# Nanobody loops against an HMA domain

The starting design is a nanobody whose CDR1 and CDR3 loops sit along strand residues M36 to D41 of the target, an HMA domain-containing protein from unclassified Imperialibacter. Binder R26, R30 and R53 form salt bridges with target D41, E30 and E37, respectively.

Target: MNSTVTNEVLVFKTNIRYKKDVSKIMPLLESDNRVMEWNVDQMDVDNVLRIASGGLHPTEVITMIQTAGYFCEELPD

Starting design: QVQLVESGGGLVQPGGSLRLSCVDSRSISRFSVANWYRQAPGKERELVAALGRDGSTNYADSVKGRFTISRDNAKNTVYLQMRDLKPEDTAVYYCNLESLFNPDGSPWGQGTQVTVSS

Predicted starting complex, target first:
């Protein structure tokens, strides 16, 4: 039996490029219980950050990432 | 794309131990679901161990008490600790991650061979 959970997927262009960068943003994402899953595609030229969430607004993510010292812009996709 | 690489297999005597590793090229949240499967020659691939989003574990009856699945988020690695290995554990072992970004699961990797013989 397959169960489908509807989540919003938020996608951002960032400059989170190196392991040290991921280490800085990881605790912020892990501490927010609205964040179900996330990943950073460090091989992509835009260092795409993807977040699957329930009830998390893109502006909240942008603020979180910028406060950690990184560029973050929502991608229209 | 998700690309998983299994390692840590080898030749071991009965009663021995091995720890398998599965590495993803991206960071994984603590809510990812991780699975280990195995396939012996001439047999179908079978689920061996699963680590759920809530930290719950599930094991095939044949490995309960001997195998432990775990995750190290800092290393972006999933492990299968195998103890008290038996000849019937001989198989290629595969990891698979279930993700909200990839609900059909990750593509199968090449796996890592575990051979238990005296």
């Amino acid at each position: 039996m397959n169960s489908t959970v509807t989540n919003e997927v938020l996608v951002f262009k960032t400059n989170i490029r190196y392991k040290k960068d991921v280490s800085k943003i990881m605790p912020l994402l892990e501490s927010d219980n609205r964040v179900m899953e996330w990943n950073v595609d460090q091989m992509d030229v835009d260092n795409v950050l993807r977040i699957a969430s329930g009830g998390l607004h893109p502006t909240e993510v942008i603020t979180m990432i910028q406060t950690a010292g990184y560029f973050c812009e929502e991608l229209p996709d | 794309q998700v690309q998983l690489v299994e390692s840590g297999g080898g030749l071991v005597q009965p009663g021995g131990s091995l720890r398998l590793s599965c590495v993803d090229s991206r960071s994984i949240s603590r809510f990812s679901v991780a699975n280990w499967y195995r396939q012996a020659p001439g047999k179908e691939r079978e689920l061996v161990a699963a680590l759920g989003r809530d930290g719950s574990t599930n094991y095939a009856d044949s490995v309960k008490g001997r195998f432990t699945i775990s995750r190290d988020n800092a290393k972006n690695t999933v492990y299968l600790q195998m103890r008290d290995l038996k000849p019937e554990d001989t198989a290629v072992y595969y990891c698979n991650l279930e993700s909200l970004f990839n609900p059909d699961g990750s593509p199968w990797g090449q796996g890592t061979q575990v051979t238990v013989s005296s």

All structures and outcomes here are computed, not measured. Numbering runs sequentially along each chain, without an antibody scheme. Each trial mutates the binder and is compared with the incumbent, the best design so far.

## CDR1 along the target strand

Trial 1. What follows from S to V at position 29, F to Y at position 31 and S to P at position 99? The old residues respectively graze target W38, pack against M36 and hydrogen-bond to E37.

Result: The predicted effect is negative. The variant cannot be placed reliably, so contacts offer no explanation.

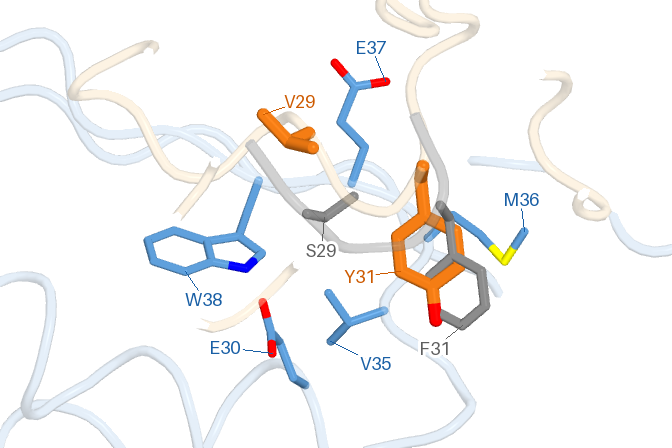
The mutations at positions 29 and 31 near target M36, E37 and W38, with old side chains gray, new ones orange and target residues blue. Each close-up shows one of several predicted models, with close polar atoms joined by dashes; the text goes by what most predictions agree on, which may be fewer bonds.

Trial 2. What about F to R at position 31 alone, replacing the ring against target M36?

Result: The predicted effect is positive, and R31 is kept. It still touches target M36, hydrogen-bonds to the E30 and V35 backbone, and takes over the E30 salt bridge from binder R30. Arginine probably suits this spot by combining a greasy stem with a charged tip.

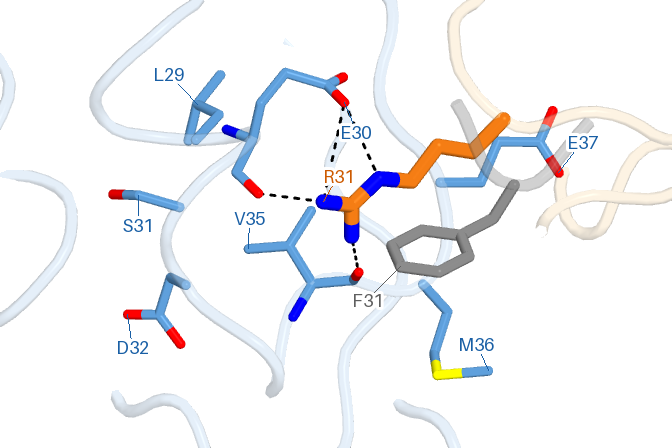
F to R at position 31, with target E30, V35 and M36.

Trial 3. How do I to T at position 28 and R to G at position 30 fare? Their side chains touch target V22 and W38, respectively, and their backbones pair with V40 and W38.

Result: A large positive predicted effect carries both forward. The backbone pairing survives, while T28 adds packing on target W38 and hydrogen bonds to Q42. Binder R26, S27 and R31 also gain hydrogen bonds. The loop may seat better, though neither mutation is isolated.

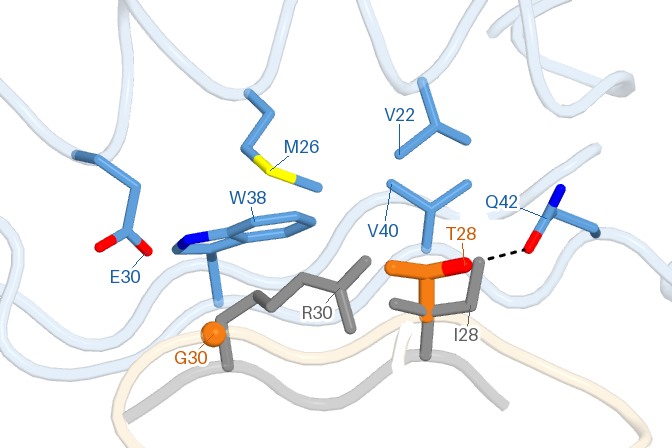
I to T at position 28 and R to G at position 30, with target V22, W38 and Q42.

## Both loops around target E37

Trial 4. Binder S99 hydrogen-bonds to target E37, while L100 packs against M36, E37 and A52. What happens with S to Y at position 99 and L to N at position 100?

Result: The predicted effect is strongly negative. Y99 merely rests on target E37, and N100 leaves M36 and A52. Losing a hydrogen bond, nonpolar cover or both may be responsible.

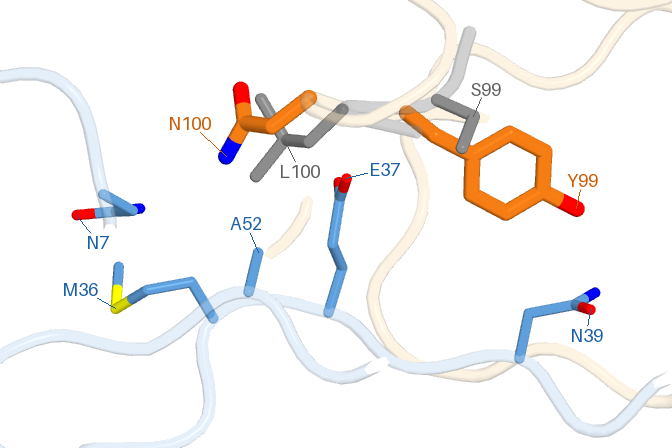
The mutations at positions 99 and 100, with target M36, E37 and A52.

Trial 5. Binder G30 pairs with the target W38 backbone, and L100 covers M36, E37 and A52. What of G to R at position 30 with L to E at position 100?

Result: Together they have a large negative predicted effect. R30 adds packing, but binder R31 loses contacts with target E30 and D32. E100 leaves M36 and puts an acid beside target E37, a plausible cost.

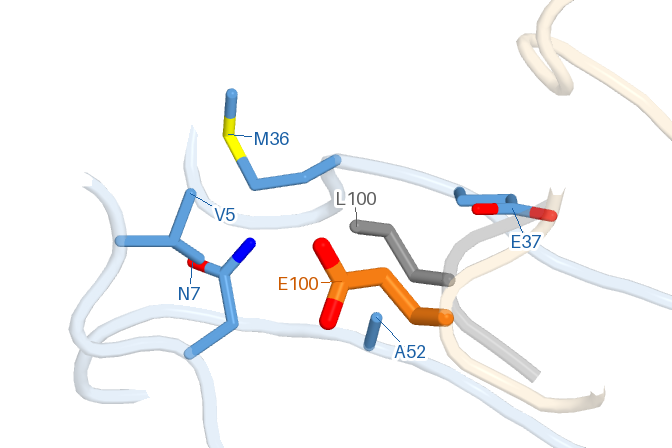
L to E at position 100, with target M36, E37 and A52.

Trial 6. Binder S32, S99 and L100 all touch target E37. How does the design respond to S to N at position 32, S to K at position 99 and L to K at position 100?

Result: The predicted effect is sharply negative. N32 still touches target E37, but K99 finds no lasting partner and K100 abandons M36 and A52. Opposite charge apparently cannot replace fit.

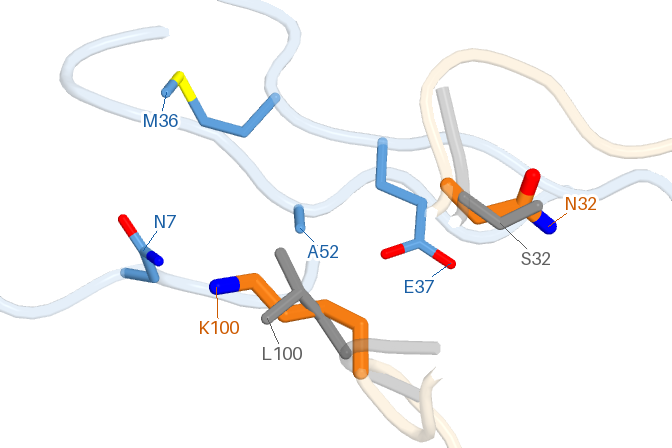
The mutations at positions 32 and 100, with target M36, E37 and A52.

Trial 7. What comes of T to S at position 28, S to I at position 29 and S to Y at position 99? The old side chains hydrogen-bond to target Q42, N39 and E37, respectively.

Result: The predicted effect is negative and large. No dependable pose emerges, leaving the cause uncertain.

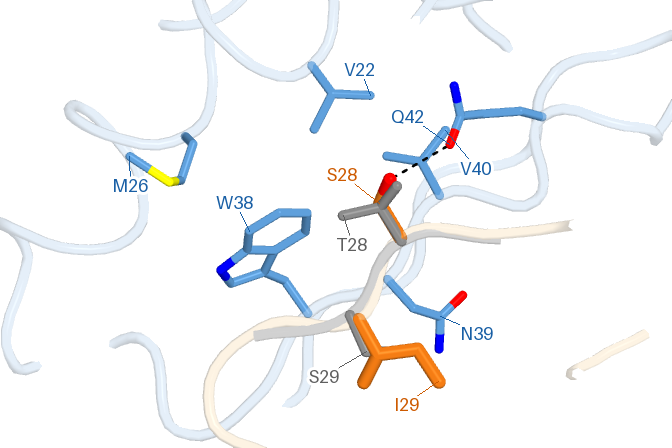
The mutations at positions 28 and 29, with target V22, N39 and Q42.

Trial 8. Binder G30 pairs with target W38, and R31 forms the E30 salt bridge. What about G to Y at position 30 and R to Y at position 31?

Result: Here the predicted effect is strongly negative. Y30 packs against target V22, M26 and W38, but Y31 touches only E37. The added packing probably cannot repay arginine's lost salt bridge and hydrogen bonds.

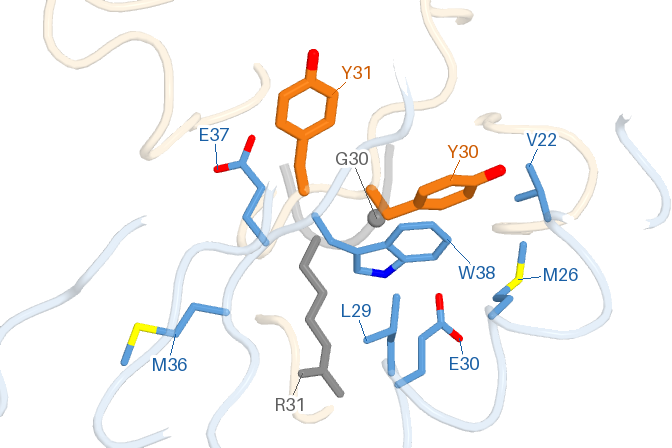
Tyrosine mutations at positions 30 and 31, with target M26, E30 and W38.

Trial 9. What does S to G at position 99 do alone, given the serine's hydrogen bond to target E37?

Result: Its predicted effect is large and negative. That bond disappears, and binder L100 also loses hold of target E37, suggesting that serine steadies this version of CDR3.

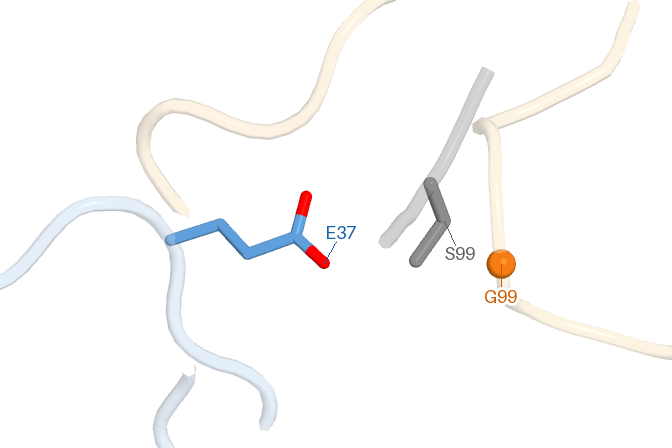
S to G at position 99, with target E37.

Trial 10. Binder S32 touches target E37, and L100 covers M36, E37 and A52. How do S to T at position 32 and L to F at position 100 compare?

Result: The predicted effect is positive, and both join the incumbent. Their partners are unchanged, so contacts do not explain the gain; either larger side chain might fill space better.

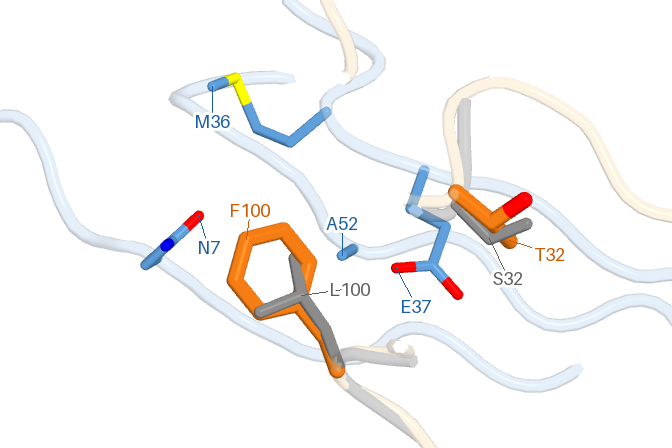
The mutations at positions 32 and 100, with target M36, E37 and A52.

## The flanks of CDR1 and CDR3

Trial 11. What follows from S to T at position 27 and E to D at position 98? The serine hydrogen-bonds to target N39, and the glutamate only brushes E37.

Result: The predicted effect is heavily negative. T27 rests on target V40 and D41, and positions 27 and 29 both lose their N39 bonds. D98 stays peripheral, so disturbance of CDR1 seems likelier, though unproven.

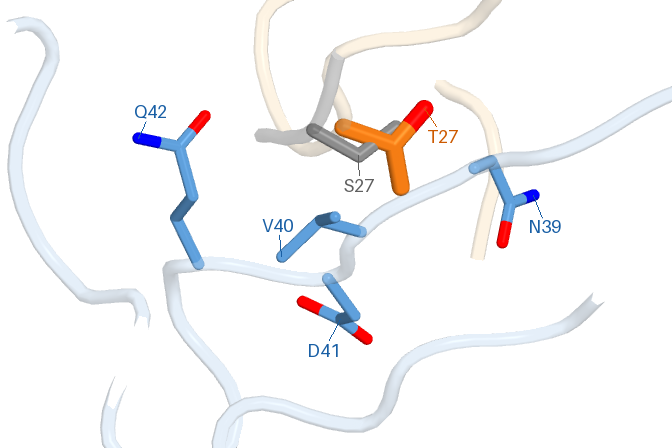
S to T at position 27, with target N39, V40 and D41.

Trial 12. Binder S99 bonds to target E37, while F101 spans a strand surface including V9, W38, R50 and A52. What happens with S to G at position 99 and F to L at position 101?

Result: A large negative predicted effect follows. Neither new residue keeps lasting contact, and binder F100 leaves target M36 and A52 for N39. CDR3 appears to slip.

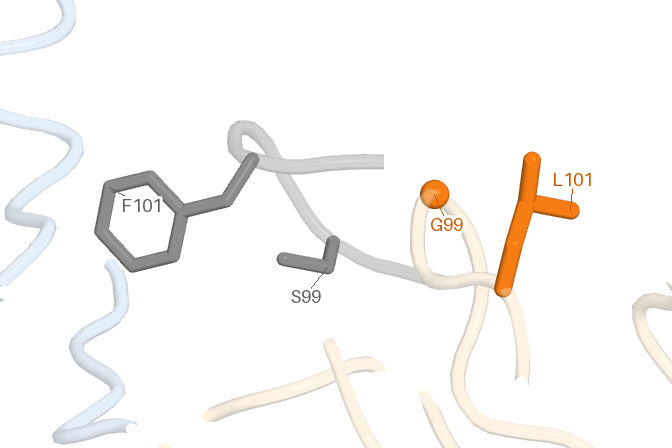
The mutations at positions 99 and 101, with the old binder overlaid on the new pose and no target residue near enough to draw.

Trial 13. Binder F100 covers target M36, E37 and A52, beside F101 on the strand surface. What of F to E at position 100 and F to W at position 101?

Result: The predicted effect is markedly negative. E100 loses target M36 and sits close to the like-charged E37, while W101 misses I51 and A52. Repulsion and poorer packing may both contribute.

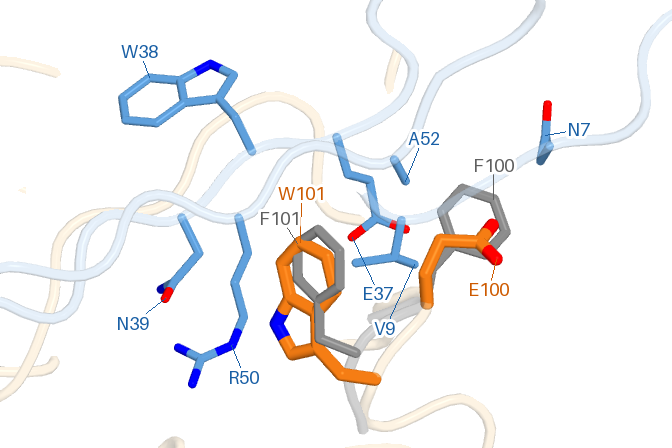
The mutations at positions 100 and 101, with target V9, E37 and A52.

Trial 14. How does R to N at position 26 combine with S to G at position 99 and F to L at position 101? Binder R26 forms a salt bridge with target D41, S99 bonds to E37, and F101 covers the strand surface.

Result: The predicted effect is positive, and all are kept. N26 gives up the salt bridge but pairs with the target Q42 and M43 backbone. L101 packs against V9, W38 and R50, and its backbone bonds to E37. Only N26 separates this from trial 12, so it makes the difference in this combination, perhaps by letting both loops settle.

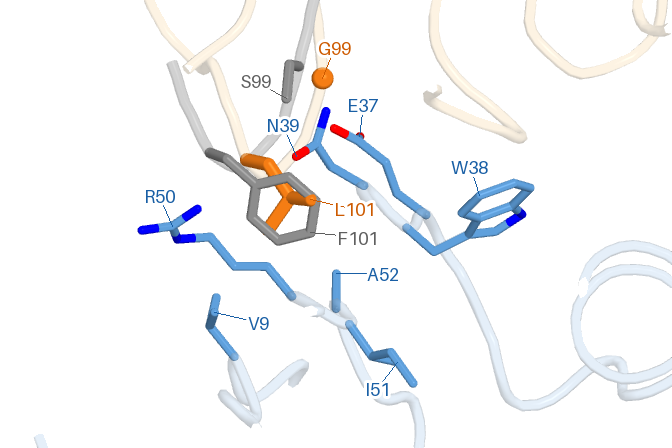
The mutations at positions 99 and 101, with target V9, E37, W38 and R50.

## Side chains facing target E37

Trial 15. Binder T32 rests against target E37. What does T to K at position 32 do?

Result: The predicted effect is strongly negative, with no trustworthy pose. Lysine may be too long here, but no contacts confirm that.

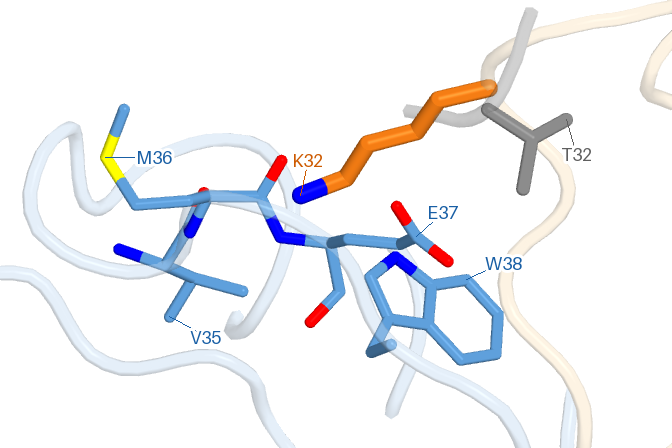
T to K at position 32, overlaid on the earlier pose, with target M36, E37 and W38.

Trial 16. And F to K at position 100, where the ring touches target N7, M36, E37 and A52?

Result: The predicted effect is large and negative. K100 gains a salt bridge with target E37, but the ring's packing vanishes and binder L101 loses V9 and E37. Nonpolar cover seems to matter more than charge pairing.

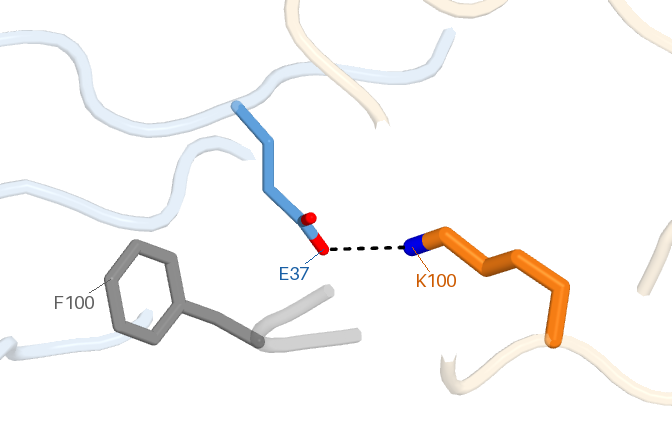
F to K at position 100, with target E37 and the old binder overlaid on the new pose.

## The whole interface

The best design comes from trial 14 and carries N26, T28, G30, R31, T32, G99, F100 and L101. The predicted effect relative to the start is strongly positive, and the modelled interface is confident.

Final design: QVQLVESGGGLVQPGGSLRLSCVDSNSTSGRTVANWYRQAPGKERELVAALGRDGSTNYADSVKGRFTISRDNAKNTVYLQMRDLKPEDTAVYYCNLEGFLNPDGSPWGQGTQVTVSS

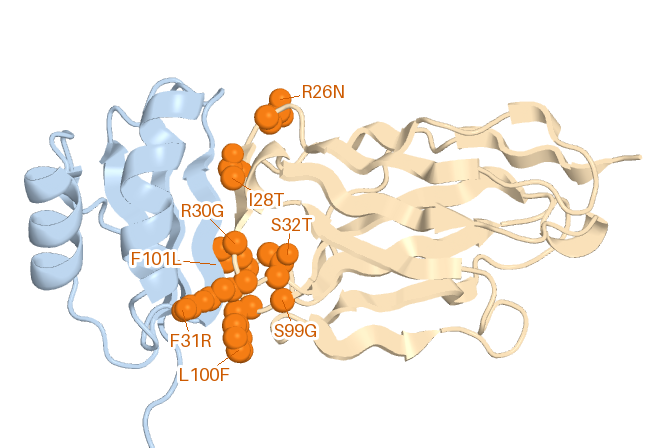
The final complex, with the target pale blue, the binder pale orange and mutated side chains as orange spheres.

The predictions favor a CDR1 that pairs its backbone with target W38, V40, Q42 and M43, using small polar residues at positions 27 to 29 to bond with N39 and Q42. They favor glycine at position 30, arginine at position 31 facing target E30, and a compact residue at position 32.

In CDR3, they favor hydrophobic side chains: phenylalanine at position 100 over target M36 and A52, and phenylalanine or leucine at position 101 over V9 and W38. G99 and L101 are favored only alongside N26. The changes to avoid are polar or charged residues at position 100, lysine at position 32 and bulk at position 30 or 99, although those bulky residues appear only alongside other mutations.